Side-chain changes in an antibody Fv and its target interface

The target is a gamma-butyrobetaine hydroxylase-like N-terminal domain-containing protein from Pseudomonadota.

Target sequence: MIPENIILSENKKELTLEYGATKSVMSAEFLRVNSPSAEVKGHSPAQKKTVSGKRAVSINSIELVGNYAIKLIFDDGHATGIYTWQYLKELFNGKDKIWKEYITELRKKGLNRD

Starting Fv sequence: VH: QVQLVQSGAEVKKPGSSVKVSCKASGYTFSIYAISWVRQAPGQGLEWMGRIDPNRDTANYAQKFQGRVTITADKSTSTAYMELSSLRSEDTAVYYCARELLVFNSGGTLDYWGQGTTVTVSS VL: QSVLTQPPSASGTPGQRVTISCSGSSSNIGSKNVNWYQQLPGTAPKLLIYDNNQRLRGVPDRFSGSKSGTSASLAISGLQSEDEADYYCAAWDSRTKTGVFGGGIKLTVL

This is the structural model for those sequences.
Amino acid sequence: MIPENIILSENKKELTLEYGATKSVMSAEFLRVNSPSAEVKGHSPAQKKTVSGKRAVSINSIELVGNYAIKLIFDDGHATGIYTWQYLKELFNGKDKIWKEYITELRKKGLNRD
Amino acid sequence: QVQLVQSGAEVKKPGSSVKVSCKASGYTFSIYAISWVRQAPGQGLEWMGRIDPNRDTANYAQKFQGRVTITADKSTSTAYMELSSLRSEDTAVYYCARELLVFNSGGTLDYWGQGTTVTVSS
Amino acid sequence: QSVLTQPPSASGTPGQRVTISCSGSSSNIGSKNVNWYQQLPGTAPKLLIYDNNQRLRGVPDRFSGSKSGTSASLAISGLQSEDEADYYCAAWDSRTKTGVFGGGIKLTVL
């Protein structure tokens, strides 16, 4: 499903996707640490990396990729993640669970958001 | 909250040019195309062209090809339409309008500017 | 002339159902989605219906759109005095690679 409106907040730390009356709000940090790029996801589940230290990250800009995705360009130089409409929906639908698991993984590895 | 605010009314002489601005706010300007549509007094809507700021490409209706230039400045979130070689029949209200994302259905215009009246006096 | 054909006017009384037609060709309505715009006097056009039958957020459910072949229709049920306006159909034309509009139809509420 394609969002009708895509809004980057003034401080560039929140991305809002509007689907009719439904709003999907995701932080830049959440999107950054769940980037679908090979750098984060790897080429297999075993290669997935826990990205840390991204509490302050922001989205510098957004580019449309074909008719199927957006590319998010972050202020930490990460610009290789291409977020399909389906992936963005999956991230929002699972947002609370994905975030909880991420925080747990940080703690297990002795990492943090700072 | 999406808003398109256009520049003010203009009175022009035949043969001159006009450039109308359209400042956008409340959304990510760089990924939505902007169309320009005009309406002569008592007449219907006429599509003139569009700019895709993501690709920095424009399309024009054949009628205006060679006379219209449509541009976008991403740093100021502003689109521009310039119409040259003005004639009396170019007297109209000129609207900018945002195209719905994505698949480029071409002309699905969900938010419109207030309109800019251009009068070409003979 | 407009690329899409609409009758110049229509009328109805409060509470009535009216249907507004739009005719095109295989390069536009026949292959592309139809949009509908309302223009109240002295104002900019407003999108009502996109993708043939999808109401924009905030548009009353008494407005409905449909498409068949190279023709499209906008239906307004429970007609109200504030529905008095000009109505335009629109689509993309794949042959010319441009947006195209109908000539508009003036709806009068009697």

Nothing here has been measured in the laboratory: the structures and all effects on binding are computed predictions.

The first trial makes the change H:Y32F in CDR-H1. (H: and L: mark the antibody's heavy and light chains, target residues have no prefix, and numbering is sequential along each chain.) The tyrosine hydrogen-bonds to the backbone of E4 and I6. The variant is expected to be a stronger binder and becomes the parent sequence, against which further changes are judged. Phenylalanine gives up those bonds and packs against N5 and I6, which suggests that this target strand is better served by a closely fitted ring than by a hydroxyl that must shed water to bind.

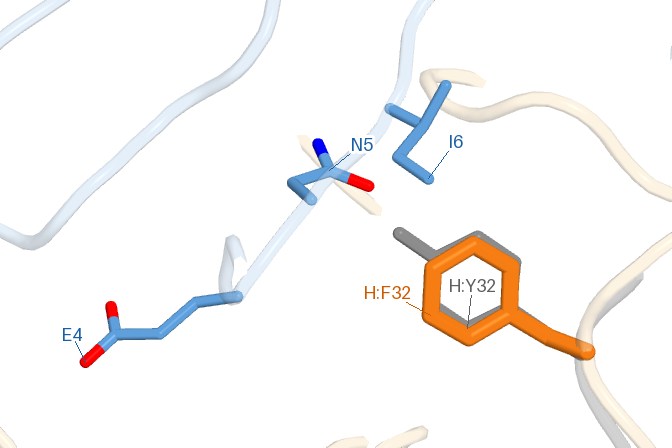
H:Y32F beside E4, N5 and I6, with the old side chain in gray, the new one in orange and target residues in blue. Only one of the repeated predictions is pictured each time, with dashes for its possible hydrogen bonds; some don't hold up in repeat predictions, and the text doesn't count them.

Next comes H:S30T, in the same loop, where serine hydrogen-bonds to the backbone of I62. The modelled interface is essentially unchanged in quality, so the parent sequence stays. Threonine keeps the bond, while H:F32 gains contact with E4 and H:I31 loses contact with I6. The added methyl group appears to offer little.

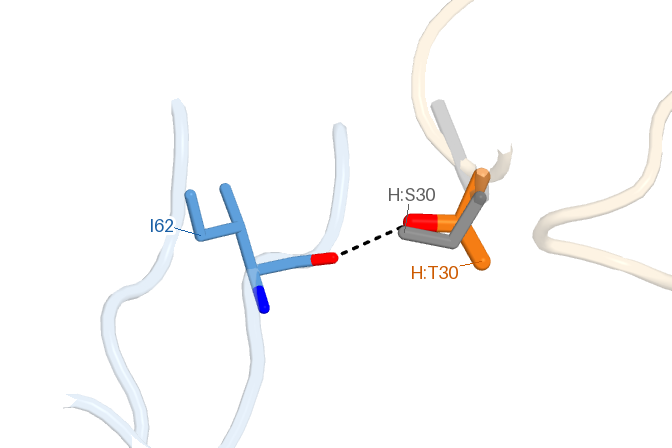
H:S30T beside target residue I62.

H:G26M puts a long side chain on a CDR-H1 position whose backbone hydrogen-bonds to N5. Predicted binding is about the same, and glycine is retained. The backbone bond persists, although H:T28 loses a bond to the backbone of L8. Methionine finds no contact of its own, probably because it lies too far from the target.

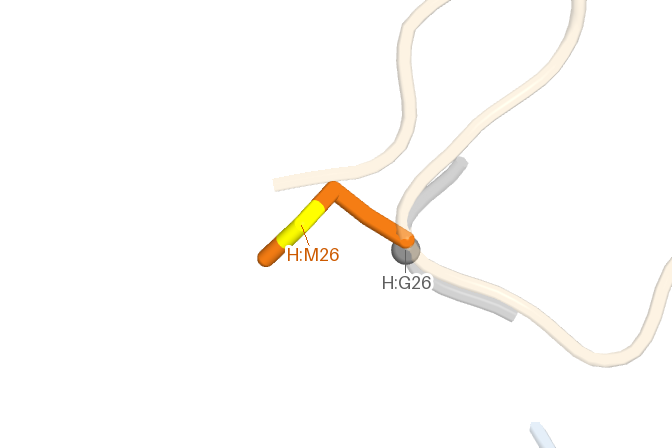
H:G26M, with no target residue near enough to be shown.

H:I31P replaces a CDR-H1 isoleucine that rests against I6, I62, E63 and L64. The modelled interface deteriorates, and the change is dropped. Proline touches only I62; H:T28 also loses its packing against I62, and H:N54 in CDR-H2 its bond to the L64 backbone. The compact ring probably cannot cover this largely nonpolar patch, and its constrained backbone may shift the loop.

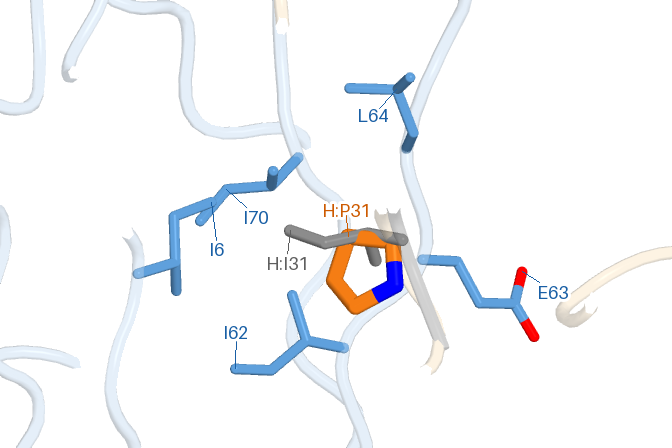
H:I31P among target residues I6, I62, E63, L64 and I70.

In CDR-H3, H:L101I moves the branch point of a side chain that contacts I6, L64 and W85. This variant is expected to be a stronger binder, and it becomes the parent sequence. Isoleucine keeps L64 but trades the other partners for I2 and N67, and the backbone of H:V102 gains a hydrogen bond to N67. A better seating of CDR-H3 seems to outweigh losses elsewhere: the packing of H:T28 against I62, and the bonds from H:S30 and H:N54 to the target backbone.

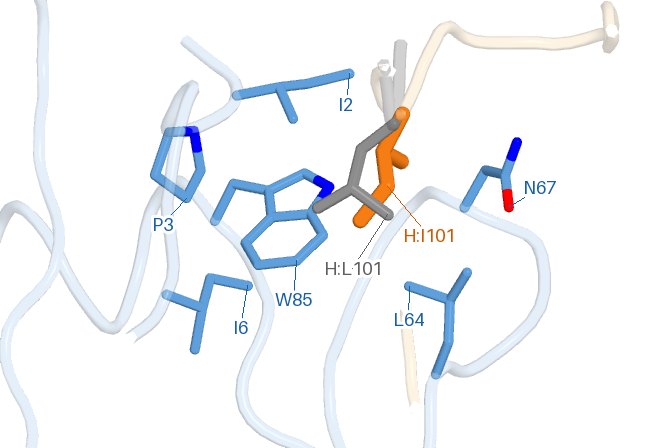
H:L101I with target residues I2, P3, I6, L64, N67 and W85.

H:T28V exchanges a hydroxyl for a methyl group in CDR-H1. The threonine side chain hydrogen-bonds to the backbone of I6 and L8, and its main chain pairs with that of I6. The modelled interface improves, and the change joins the parent sequence. Valine preserves the main-chain bond and lies against I6, I7, L8 and I62, while H:S30 regains its bond to I62. Since threonine and valine are so similar in shape, the likely gain is a nonpolar surface matched to aliphatic neighbors.

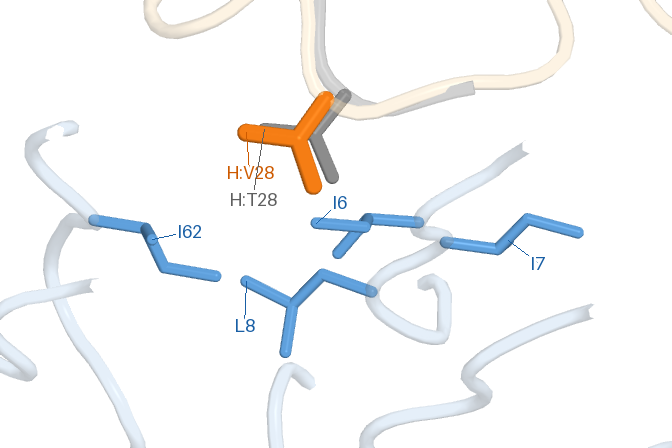
H:T28V with target residues I6, I7, L8 and I62.

H:S30N substitutes an amide for the hydroxyl that bonds to the I62 backbone. The variant is expected to bind about as well as the parent sequence, which is kept. Asparagine bonds to the same backbone, so serine, threonine and asparagine all seem adequate for this job.

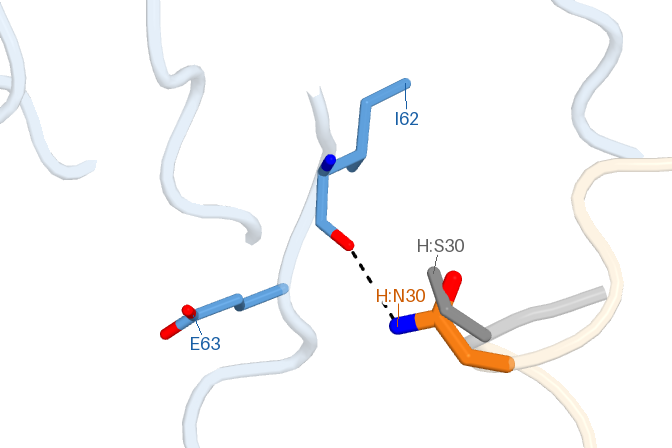
H:S30N beside target residues I62 and E63.

H:D110H alters a CDR-H3 aspartate that only grazes E4. The modelled interface neither improves nor deteriorates appreciably, and aspartate stays. Histidine has no lasting contact with the target. Elsewhere, H:I101 reaches W85 and the H:S105 backbone bonds to N67, while H:I31 loses I6. Removing a negative charge near a glutamate can help, but this position is probably too peripheral to matter.

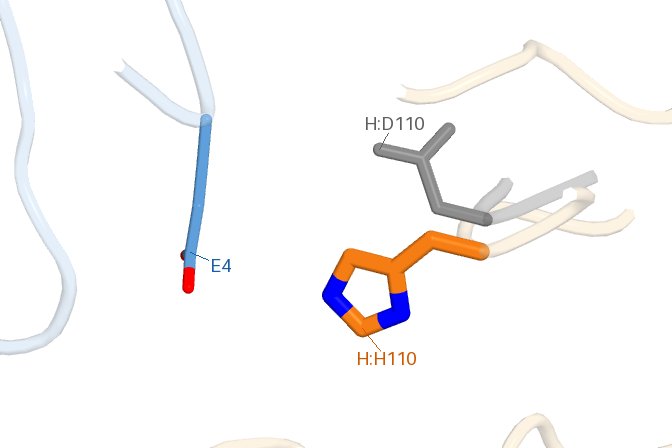
H:D110H near target residue E4.

H:G26D places a charge at the glycine whose backbone bonds to N5. Predicted binding holds level, and the parent sequence stands. As with methionine, the bond survives and the side chain adds no contact, consistent with a position that acts through its main chain.

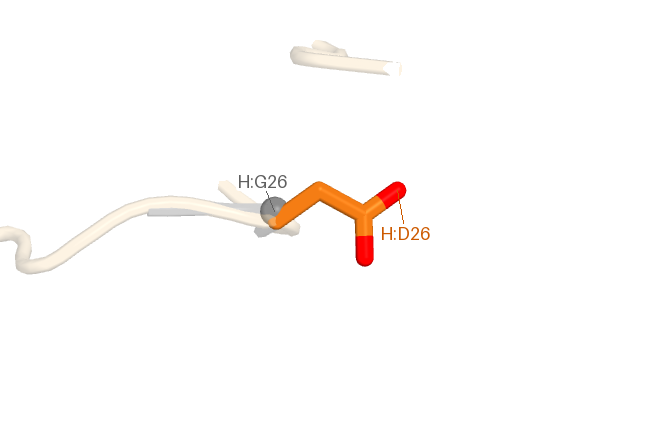
H:G26D, with no target residue within drawing distance.

H:I31H introduces a polar ring where isoleucine packs against I6, I62, E63 and L64. The result is expected to be a much weaker binder and is set aside. The complex cannot be modelled reliably, so there are no new contacts to explain the loss. One possibility is that histidine fits this patch poorly in both shape and polarity.

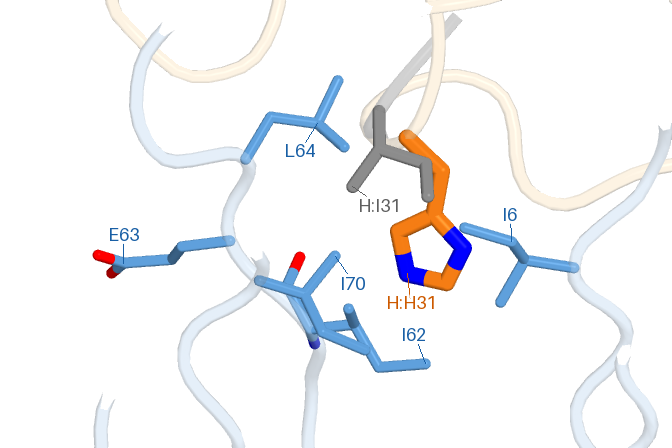
H:I31H with target residues I6, I62, E63, L64 and I70.

H:F32V replaces the ring lying against N5 and I6 with a small branched side chain. The modelled interface deteriorates sharply, so phenylalanine remains. Valine makes no persistent target contact, and the effects spread: H:V28 loses L8, H:N54 loses E63, and H:I101 exchanges L64 for I6. Nonpolar character alone appears insufficient here, since valine lacks the reach of the ring.

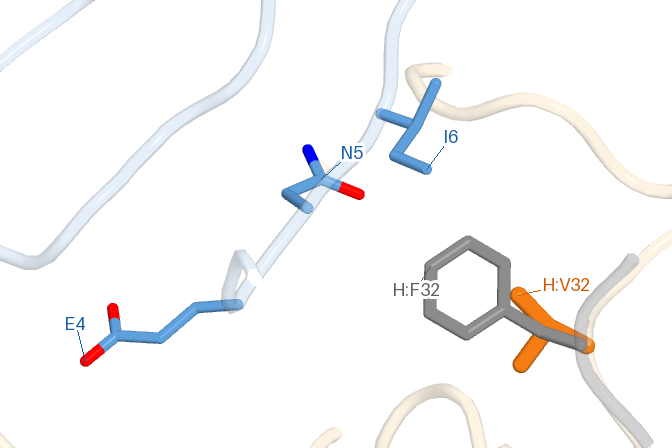
H:F32V beside target residues E4, N5 and I6.

H:I101Q puts an amide where isoleucine contacts I2, L64 and N67. A far weaker binder is expected, and the change is discarded. Glutamine merely brushes P3 and E4. The bond from H:V102 to N67 disappears, as does the packing of H:F103 against Y68 and of H:N54 against E63. A flexible polar side chain probably cannot anchor CDR-H3 between I2 and L64.

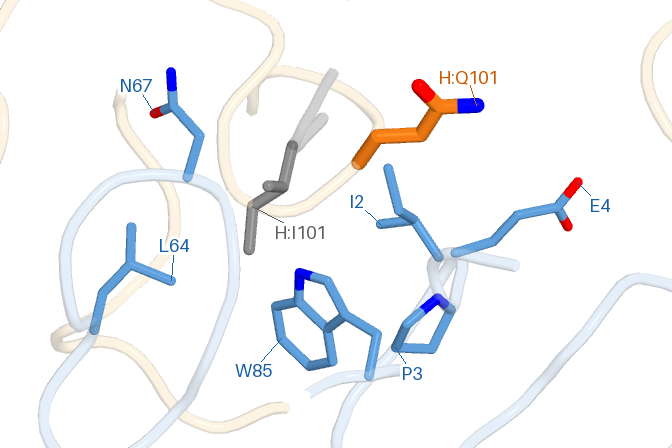
H:I101Q with target residues I2, P3, E4, L64, N67 and W85.

H:I101V shortens the same isoleucine, with its contacts to I2, L64 and N67, by one carbon. The modelled interface deteriorates, though less than with glutamine, and isoleucine is kept. Valine holds only I2, and H:V102 again loses its bond to N67. Taken with the leucine result, this suggests that both the length and the branching of isoleucine matter.

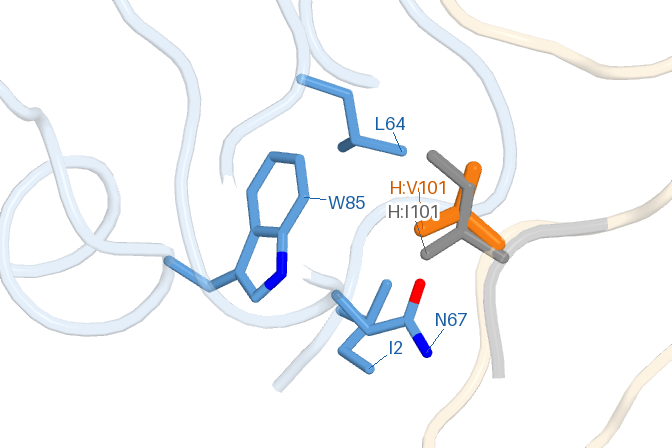
H:I101V with target residues I2, L64, N67 and W85.

H:I31F brings a larger nonpolar side chain to the position touching I6, I62, E63 and L64. This variant is expected to be a much weaker binder and is not carried forward. Phenylalanine keeps all those partners and adds I70, but H:V28 loses L8, H:S30 loses its bond to I62, and H:N54 loses E63. The ring probably wedges its neighbors away from the target, so extra contact at one residue comes at a cost to the whole interface.

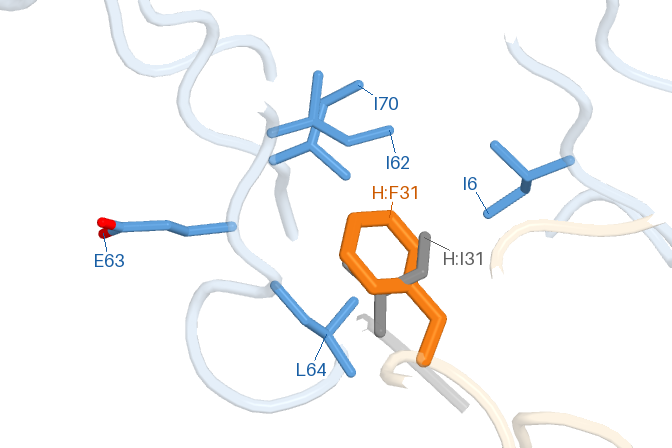
H:I31F among target residues I6, I62, E63, L64 and I70.

The best design overall carries H:T28V, H:Y32F and H:L101I. Its interface is modelled with confidence, and it is expected to be a much stronger binder than the starting Fv.

Final Fv sequence: VH: QVQLVQSGAEVKKPGSSVKVSCKASGYVFSIFAISWVRQAPGQGLEWMGRIDPNRDTANYAQKFQGRVTITADKSTSTAYMELSSLRSEDTAVYYCARELIVFNSGGTLDYWGQGTTVTVSS VL: QSVLTQPPSASGTPGQRVTISCSGSSSNIGSKNVNWYQQLPGTAPKLLIYDNNQRLRGVPDRFSGSKSGTSASLAISGLQSEDEADYYCAAWDSRTKTGVFGGGIKLTVL

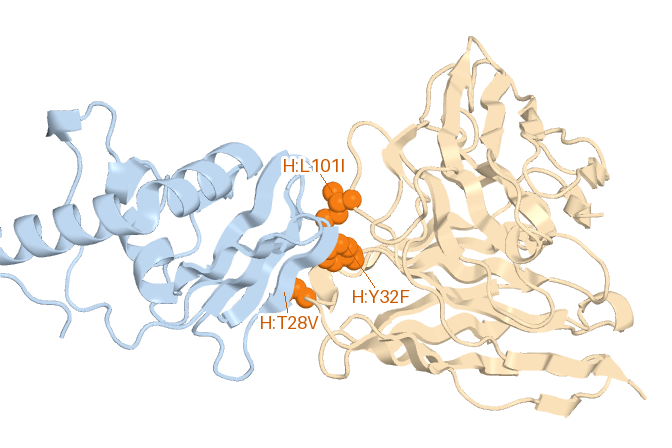
The whole final complex, with the target in pale blue, the Fv in pale orange and the side chains that differ from the start as orange spheres.

For this target, the predictions favor closely fitted nonpolar side chains on the heavy chain: valine at H:28 against I6, I7, L8 and I62; isoleucine at H:31 across I6 and I62 to L64; phenylalanine at H:32 over N5 and I6; and isoleucine at H:101 among I2, L64 and N67. Around them, H:G26, H:V28 and H:V102 form hydrogen bonds through their backbones, and H:S30, H:N54 and H:R98 through their side chains. H:L100 and H:F103 add packing, while the light chain contributes only L:R57 against G20.

The models tolerate small hydrogen-bonding residues at H:30 and show no clear gain from the changes tried at H:26 and H:110. They disfavor polar replacements at H:31 and H:101, smaller side chains at H:32 and H:101, and proline or an aromatic ring at H:31. At these central positions, a side chain appears to need a matching size and shape as well as a nonpolar surface.